Tuning a minibinder against a staphylococcal DUF1542 protein

The target is a DUF1542 domain-containing protein from Staphylococcus, and the sequence used here may be a single domain of it. Its binding site runs along helices that mix acidic, basic and hydrophobic side chains.

The target sequence: MDQAKTTGNTEINNIQPEVVKKSLARQAIDEVAKVKKEKINQMLDATEEEKEAAKQKVDEEVIKAKNNINQATTNDGVNNAKTTGKNTIENIQPEVVKNQKQDKR

The starting minibinder, 86 residues long: NHHEKKKKKIKIKLMEILTDLQGMEQDAQPILIYLILQLQQVKNSKKKNKKKIKKIKKAIIIVIIIIIIIKIMKKIVQSMINYVSQ

Computed backbone of the complex, before any changes:
């Protein structure tokens, strides 16, 4: 599907609003996951092992969020699945052991 | 142990790919149904437009081919998940 001119794309999208909204919702989940992984990578008080475990959890939550988006049957359902997935991913934190900073941050 | 951690990482990556393929398939199926309905409307109208009918038929064939490819990729990825999960 080629990038279409502004006028044509607007008229074509009237056909299946739920399909367009699901695609955008999945993209939003990917973006939130990317940003969250970058923040995890920049944490000073987590070891590389703790960072990798947190990023793996991000990946697992992306899968769950996209499955919920794919299963939604209404626009409100898509929005709720997107918002729930975003909030869950944004709240992920490495499990940091405070007294082990000698070898790694 | 390292082998178990590596297998889990591979499995998660394969599951991500499968989830994306399932979403692409779900996006394509309503497009196919819409095109079939549009073809029926154009064929039933008083002004048959042979050029428009040919364009819609071509679009239907392309979407069917895309859906078939996605189904094959899902089957391959699922088999890889099953193998890694042994």
């Amino acid at each position: 599907m080629d990038q279409a001119k502004t006028t044509g794309n607007t008229e074509i999208n009237n056909i299946q609003p739920e399909v367009v909204k699901k695609s955008l919702a999945r993209q939003a989940i990917d973006e939130v996951a990317k940003v969250k992984k970058e923040k995890i990578n920049q944490m000073l008080d987590a070891t590389e092992e703790e960072k990798e475990a947190a990023k793996q959890k991000v990946d697992e939550e992306v899968i769950k969020a996209k499955n919920n988006i794919n299963q939604a049957t209404t626009n409100d359902g898509v929005n709720n699945a997107k918002t729930t997935g975003k909030n869950t991913i944004e709240n992920i934190q490495p499990e940091v052991v405070k007294n082990q900073k000698q070898d790694k941050r | 142990n390292h082998h178990e951690k590596k297998k889990k990482k591979i499995k998660i990556k394969l599951m991500e790919i499968l989830t994306d393929l399932q979403g692409m398939e779900q996006d394509a199926q309503p497009i196919l149904i819409y095109l079939i309905l549009q073809l029926q409307q154009v064929k039933n109208s008083k002004k048959k437009n042979k050029k428009k009918i040919k364009k819609i038929k071509k679009a239907i064939i392309i979407v069917i081919i895309i859906i078939i490819i996605i189904k094959i990729m899902k089957k391959i990825v699922q088999s890889m998940i099953n193998y890694v999960s042994q």

All structures and binding effects described here come from computation, not from measurement.

The binder meets the target with its first helix, where every mutation below also sits. At one end, binder Lys5 and Lys8 form salt bridges with target Glu49 and Glu60. In the middle, binder Ile12, Glu16, Thr19 and Asp20 lie along the target from Gln56 to Lys66. Farther on, binder Gln26, Asp27, Pro30 and Tyr34 meet a surface made of target Asn70, Arg26, Val19 and Ile15. Each design is built on the best one so far, the incumbent, and compared with it.

Problem: Briefly, what does mutating glutamate 16 to leucine do to binding?

Solution: It improves predicted binding. Binder Glu16 rests against target Asp59 and Ile63, which puts two negative charges close together. Leu16 keeps both neighbours and adds target Val62. The likely benefit is that a repulsion disappears while a greasy side chain meets a greasy patch. Elsewhere, binder Lys8 leaves target Gln56, and binder Asp20 comes near the similarly charged target Asp30. This design becomes the incumbent.

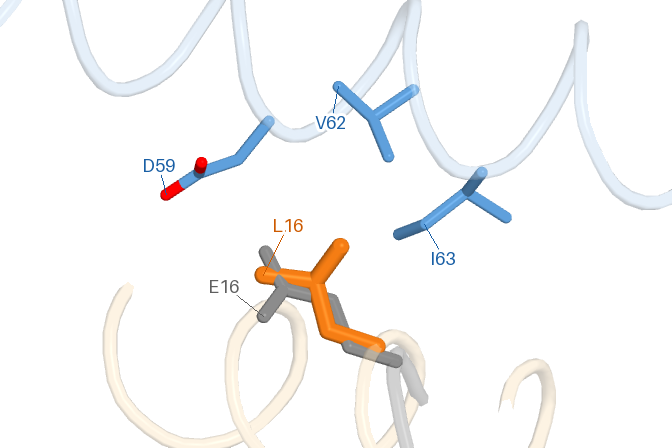
Glutamate 16 to leucine, with the old side chain in gray, the new one in orange, and target Asp59, Val62 and Ile63 in blue. Throughout, dashed lines are the polar contacts of just the one model drawn; only those that persist from model to model count as bonds in the text.

Problem: Does the lysine 43 to glutamine design outperform the incumbent at binding?

Solution: No, they are predicted to perform alike. Neither side chain makes a lasting contact with the target, so the lost charge probably has little bearing on the interface. Lys43 stays.

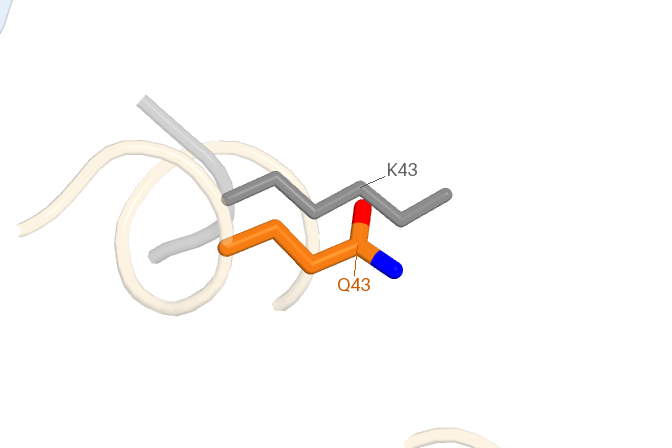
Lysine 43 to glutamine, with no target residue near enough to draw.

Problem: After mutating glutamine 41 to leucine, how well does this binder bind?

Solution: About as well as before, the model suggests. Binder Gln41 has no steady partner on the target, and leucine finds none either. Added hydrophobicity seems to offer little unless it settles against something, and the mutation is set aside.

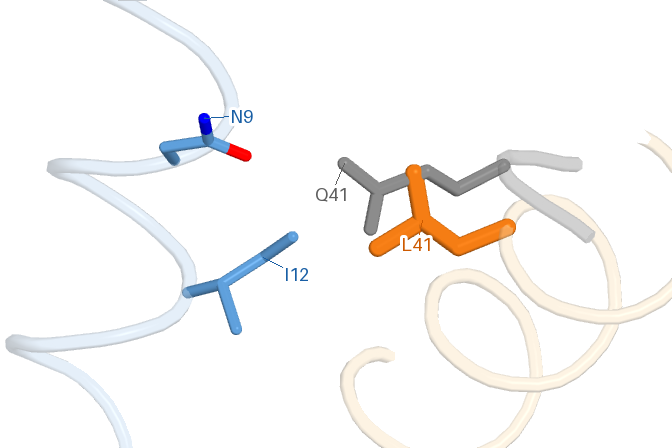
Glutamine 41 to leucine, near target Asn9 and Ile12.

Problem: Should leucine 16 to serine, together with tyrosine 34 to serine, go into affinity maturation?

Solution: No, the pair is predicted to undermine binding severely. Binder Ser16 still reaches target Ile63 but loses Asp59 and Val62. Binder Tyr34 lies against target Ile12 and Ile15, whereas Ser34 holds on to nothing. Small polar side chains probably leave both hydrophobic patches poorly covered, though the damage cannot be divided between the mutations. Neither is kept.

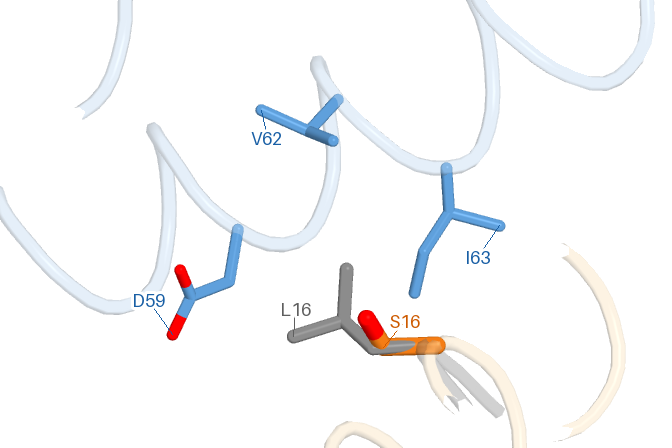
Leucine 16 to serine, beside target Asp59, Val62 and Ile63.

Problem: Could glutamine 41 to glycine give the binder a tighter hold on the target?

Solution: No, the modelled hold stays similar. Glycine, like the glutamine it replaces, has no stable contact with the target. It often destabilizes helices, but no cost to predicted binding shows up here. The incumbent keeps Gln41.

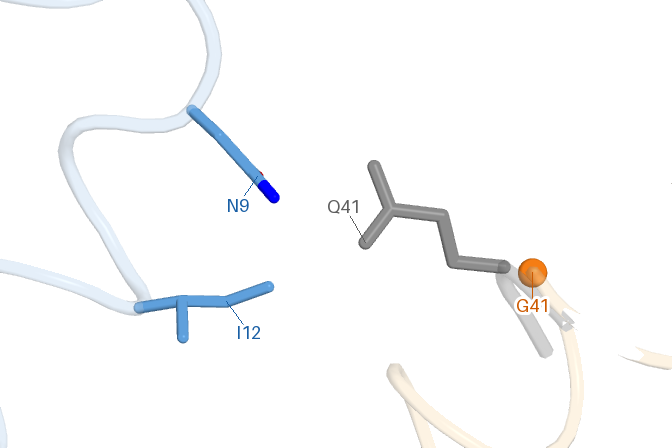
Glutamine 41 to glycine, near target Asn9 and Ile12.

Problem: In short, how do lysine 9 to aspartate and aspartate 27 to glutamate together affect binding?

Solution: They impair predicted binding. Binder Lys9 forms a salt bridge with target Glu52, while Asp9 only grazes target Gln56. Binder Glu27 preserves the contact with target Val19 and the bridge to Arg26, and adds a hydrogen bond to the backbone of target Ser23. Binder Lys8 also regains target Gln56, and the backbone of binder Thr19 bonds to target Asn70.

An acid at position 9 may be unwelcome beside an acidic surface, or the longer acid at 27 may fit less comfortably. This design cannot separate the two, and both are dropped.

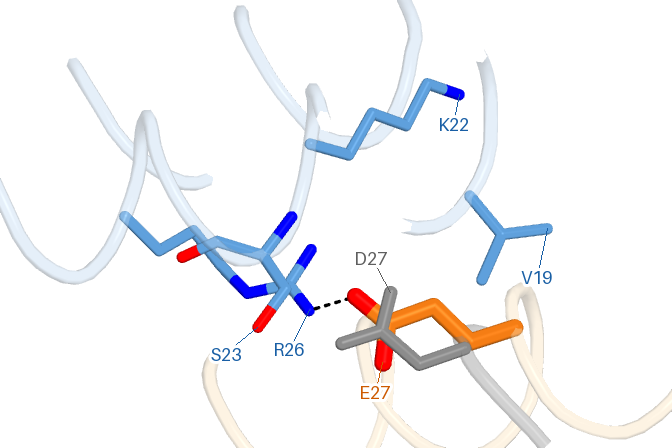
Aspartate 27 to glutamate, with target Val19, Lys22, Ser23 and Arg26.

Problem: Does a design with methionine 15 to isoleucine and aspartate 27 to tryptophan outperform the incumbent?

Solution: No, its computed binding falls far short. Binder Ile15 settles against target Ile63, which Met15 only brushes, and the backbone of binder Thr19 gains a hydrogen bond to target Asn70. Binder Trp27 still touches target Val19, but a bulky neutral ring cannot form the salt bridge with target Arg26. That loss is a plausible cause, although neither mutation is tested alone. The incumbent stands.

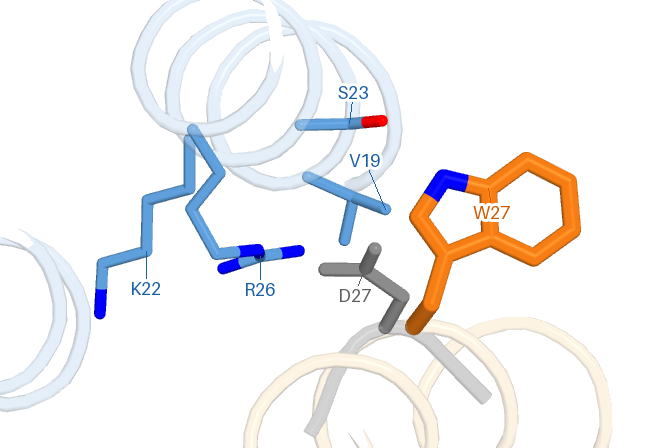
Aspartate 27 to tryptophan, with target Val19, Lys22, Ser23 and Arg26.

Problem: After threonine 19 to glutamate and aspartate 27 to asparagine, how well does the binder bind?

Solution: Much less well, by prediction. Binder Thr19 leans on target Lys66. Glu19 also reaches target Ile63 and Asn67, and hydrogen bonds to Asn70 and the Asn67 backbone. Meanwhile binder Asn27 trades the salt bridge with target Arg26 for a hydrogen bond and loses Val19, and binder Gln26 lets go of target Lys22.

More contacts at one position do not guarantee a better design. The missing charge at 27 may outweigh them, or confining a glutamate at 19 may carry its own cost. Neither mutation goes forward.

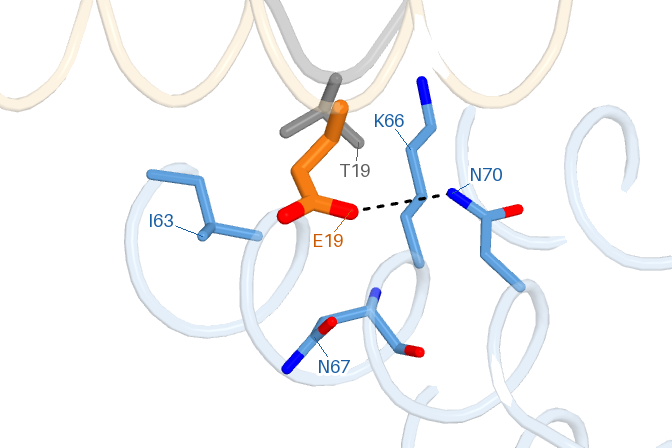
Threonine 19 to glutamate, with target Ile63, Lys66, Asn67 and Asn70.

Problem: Should glutamine 26 to asparagine go into affinity maturation?

Solution: It is optional, since predicted binding seems unaffected. The shorter amide does the same job as the longer one, resting on target Asn70 and hydrogen bonding to its backbone and to target Lys22. The incumbent retains Gln26.

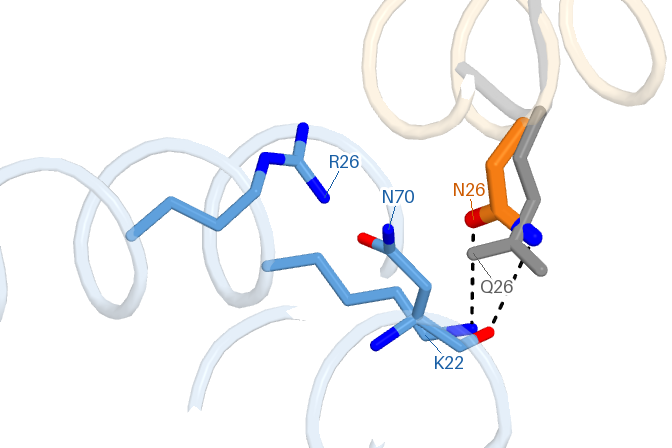
Glutamine 26 to asparagine, with target Lys22, Arg26 and Asn70.

Problem: Could lysine 8 to aspartate plus glutamine 26 to leucine tighten the binder's hold?

Solution: No, the hold is expected to stay similar. Binder Asp8 gives up the salt bridge with target Glu60 and only skims Gln56. Binder Leu26 stays against target Asn70 but lacks glutamine's hydrogen bonds, while the backbone of binder Gly23 picks one up with target Arg26. The lost polar contacts may be worth little, as is common where water competes for them. Neither mutation is adopted.

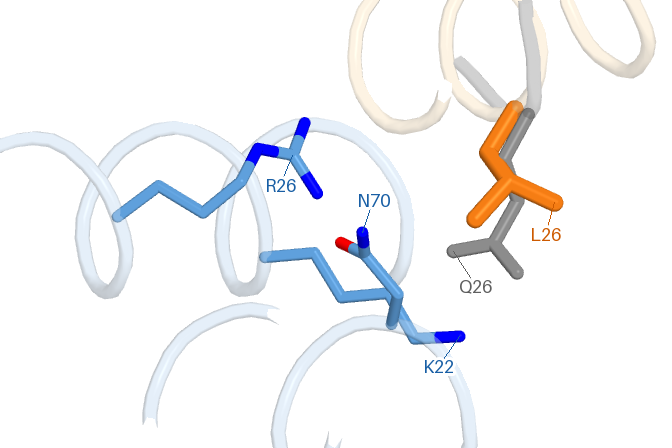
Glutamine 26 to leucine, with target Lys22, Arg26 and Asn70.

Problem: Briefly, what does lysine 9 to leucine do to binding?

Solution: It has no clear predicted effect. The binder exchanges a salt bridge with target Glu52 for packing against target Gln56, so that bridge appears replaceable. Its loss alone is therefore unlikely to explain the earlier setback with Asp9 and Glu27. Lys9 remains.

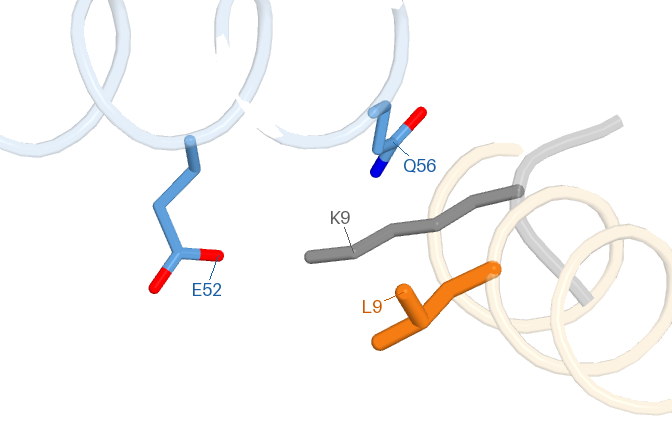
Lysine 9 to leucine, beside target Glu52 and Gln56.

Problem: Does glutamine 26 to leucine, on its own, outperform the incumbent?

Solution: No, the two are alike in modelled binding. Binder Leu26 again keeps its contact with target Asn70 while shedding the hydrogen bonds to that residue's backbone and to target Lys22. The backbone of binder Gly23 bonds to target Arg26, and binder Pro30 reaches target Ile15. Either these gains offset the losses or the original bonds contribute little. The incumbent is unchanged.

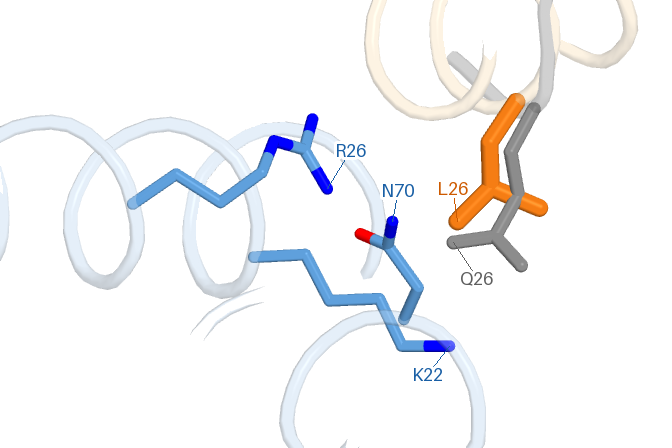
Glutamine 26 to leucine, beside target Lys22, Arg26 and Asn70.

Problem: After lysine 8 to tyrosine, how well does the binder bind?

Solution: Probably about as well as before, according to the prediction. Binder Tyr8 replaces the salt bridge to target Glu60 with a hydrogen bond and lies across Gln56 and Glu60, while binder Ile12 loses touch with target Gln56. It looks like an even trade at a tolerant position, and Lys8 stays.

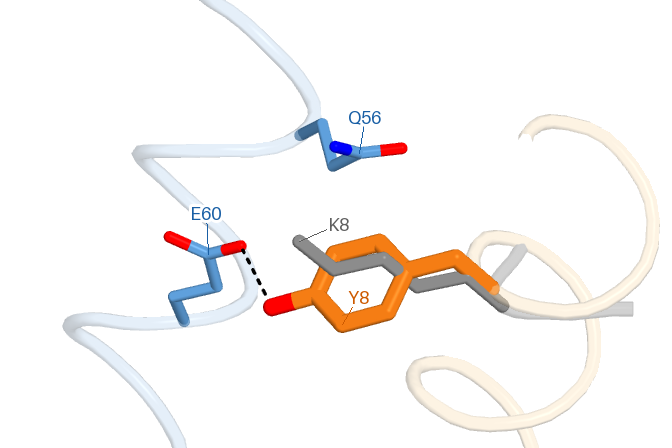
Lysine 8 to tyrosine, beside target Gln56 and Glu60.

Problem: Does isoleucine 33 to leucine belong in affinity maturation?

Solution: It can be taken or left, as computed binding hardly moves. Binder Ile33 has no consistent target contact, whereas Leu33 reaches target Ile15, and binder Lys8 returns to target Gln56. The contacts do not explain why these additions bring no benefit. Ile33 is retained.

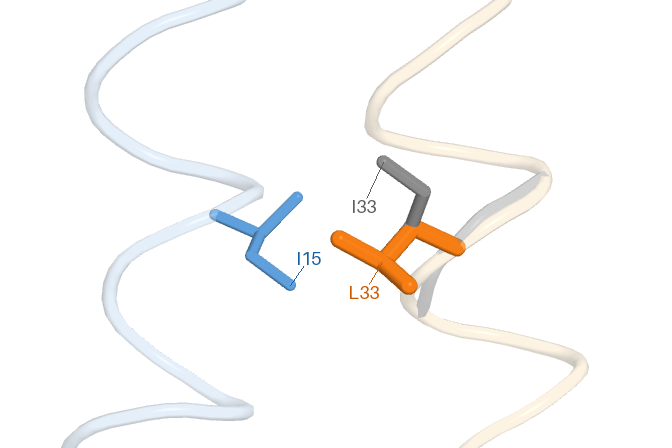
Isoleucine 33 to leucine, beside target Ile15.

Problem: Could glycine 23 to serine, with proline 30 to alanine, give the binder a tighter hold?

Solution: Yes, the predicted hold is tighter. Binder Gly23 scarcely meets target Arg26 and Asn70, but Ser23 rests against the arginine and hydrogen bonds to the asparagine. Binder Ala30 only brushes target Ile15 and Val19, where Pro30 sits against Val19. Elsewhere, binder Lys9 adds packing with target Glu52, and binder Gln41 bonds to target Asn9. Binder Asp20 is no longer close to target Asp30, while binder Lys8 and Gln26 lose their respective links to target Glu60 and Lys22.

The serine's new contacts may help. So may a steadier helix, since glycine and proline are both poor helix formers. Neither mutation is isolated, so the credit belongs to the pair, and both enter the new incumbent.

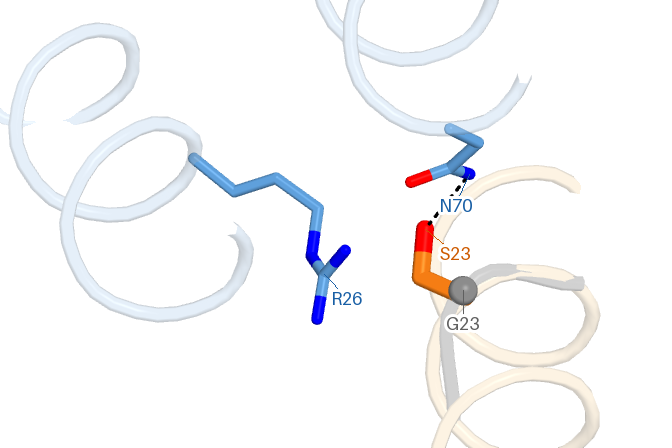
Glycine 23 to serine, with target Arg26 and Asn70.

Problem: In short, how does aspartate 27 to valine affect binding?

Solution: It impairs predicted binding. Binder Val27 keeps the contact with target Val19 but forfeits the salt bridge to Arg26. Binder Lys8 recovers its bridge to target Glu60, while binder Lys9 and Tyr34 lose packing against target Glu52 and Ile15, respectively.

Here position 27 changes alone, which supports the idea that its pairing with target Arg26 matters. The tryptophan and asparagine designs fit that reading. The glutamate design keeps the bridge and still does worse, so side chain length or its companion mutation presumably counts too. Asp27 stays.

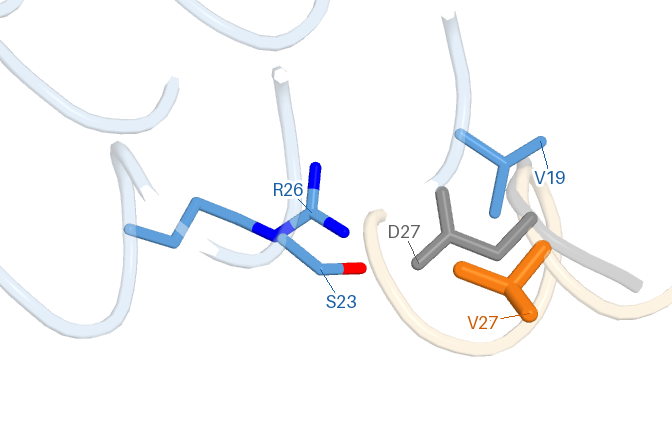
Aspartate 27 to valine, with target Val19, Ser23 and Arg26.

The best design overall carries glutamate 16 to leucine, glycine 23 to serine and proline 30 to alanine. It is predicted to bind far better than the starting design, and its interface is modelled with confidence.

The final sequence: NHHEKKKKKIKIKLMLILTDLQSMEQDAQAILIYLILQLQQVKNSKKKNKKKIKKIKKAIIIVIIIIIIIKIMKKIVQSMINYVSQ

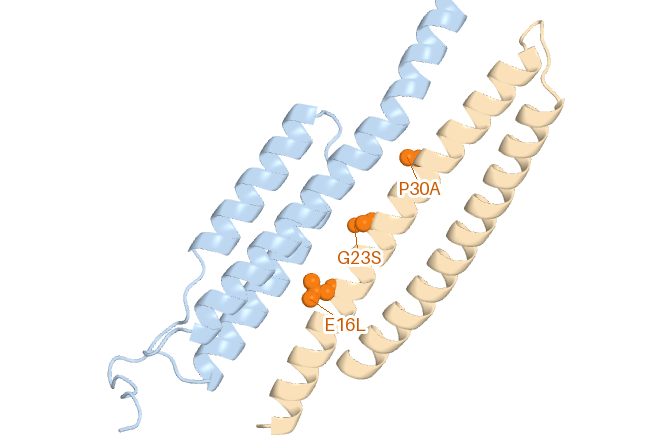
The whole final complex, with the target in pale blue, the binder in pale orange, and side chains that differ from the start as orange spheres.

For this target, the predictions favor a helix with hydrophobic side chains over two patches. Binder Leu16, flanked by Ile12 and Met15, covers the target from Asp59 to Ile63. Binder Tyr34, helped by Leu37 and Gln38, covers the patch at target Ile12 and Ile15. Between them, the favored residues are polar: aspartate at binder position 27 for target Arg26, and serine at 23 for target Arg26 and Asn70, paired with alanine at 30. Binder Lys5 bridges to target Glu49, and binder Thr19 and Asp20 engage target Lys66, though none of these is tested alone.

The predictions argue against an acid at binder position 16, against shrinking 16 and 34 together to serine, and against replacing Asp27. They also suggest caution with an acid at 9. Binder positions 8, 26, 33, 41 and 43 tolerate the substitutions tried without clear predicted gain, although Gln41 is only varied before it acquires its hydrogen bond to target Asn9.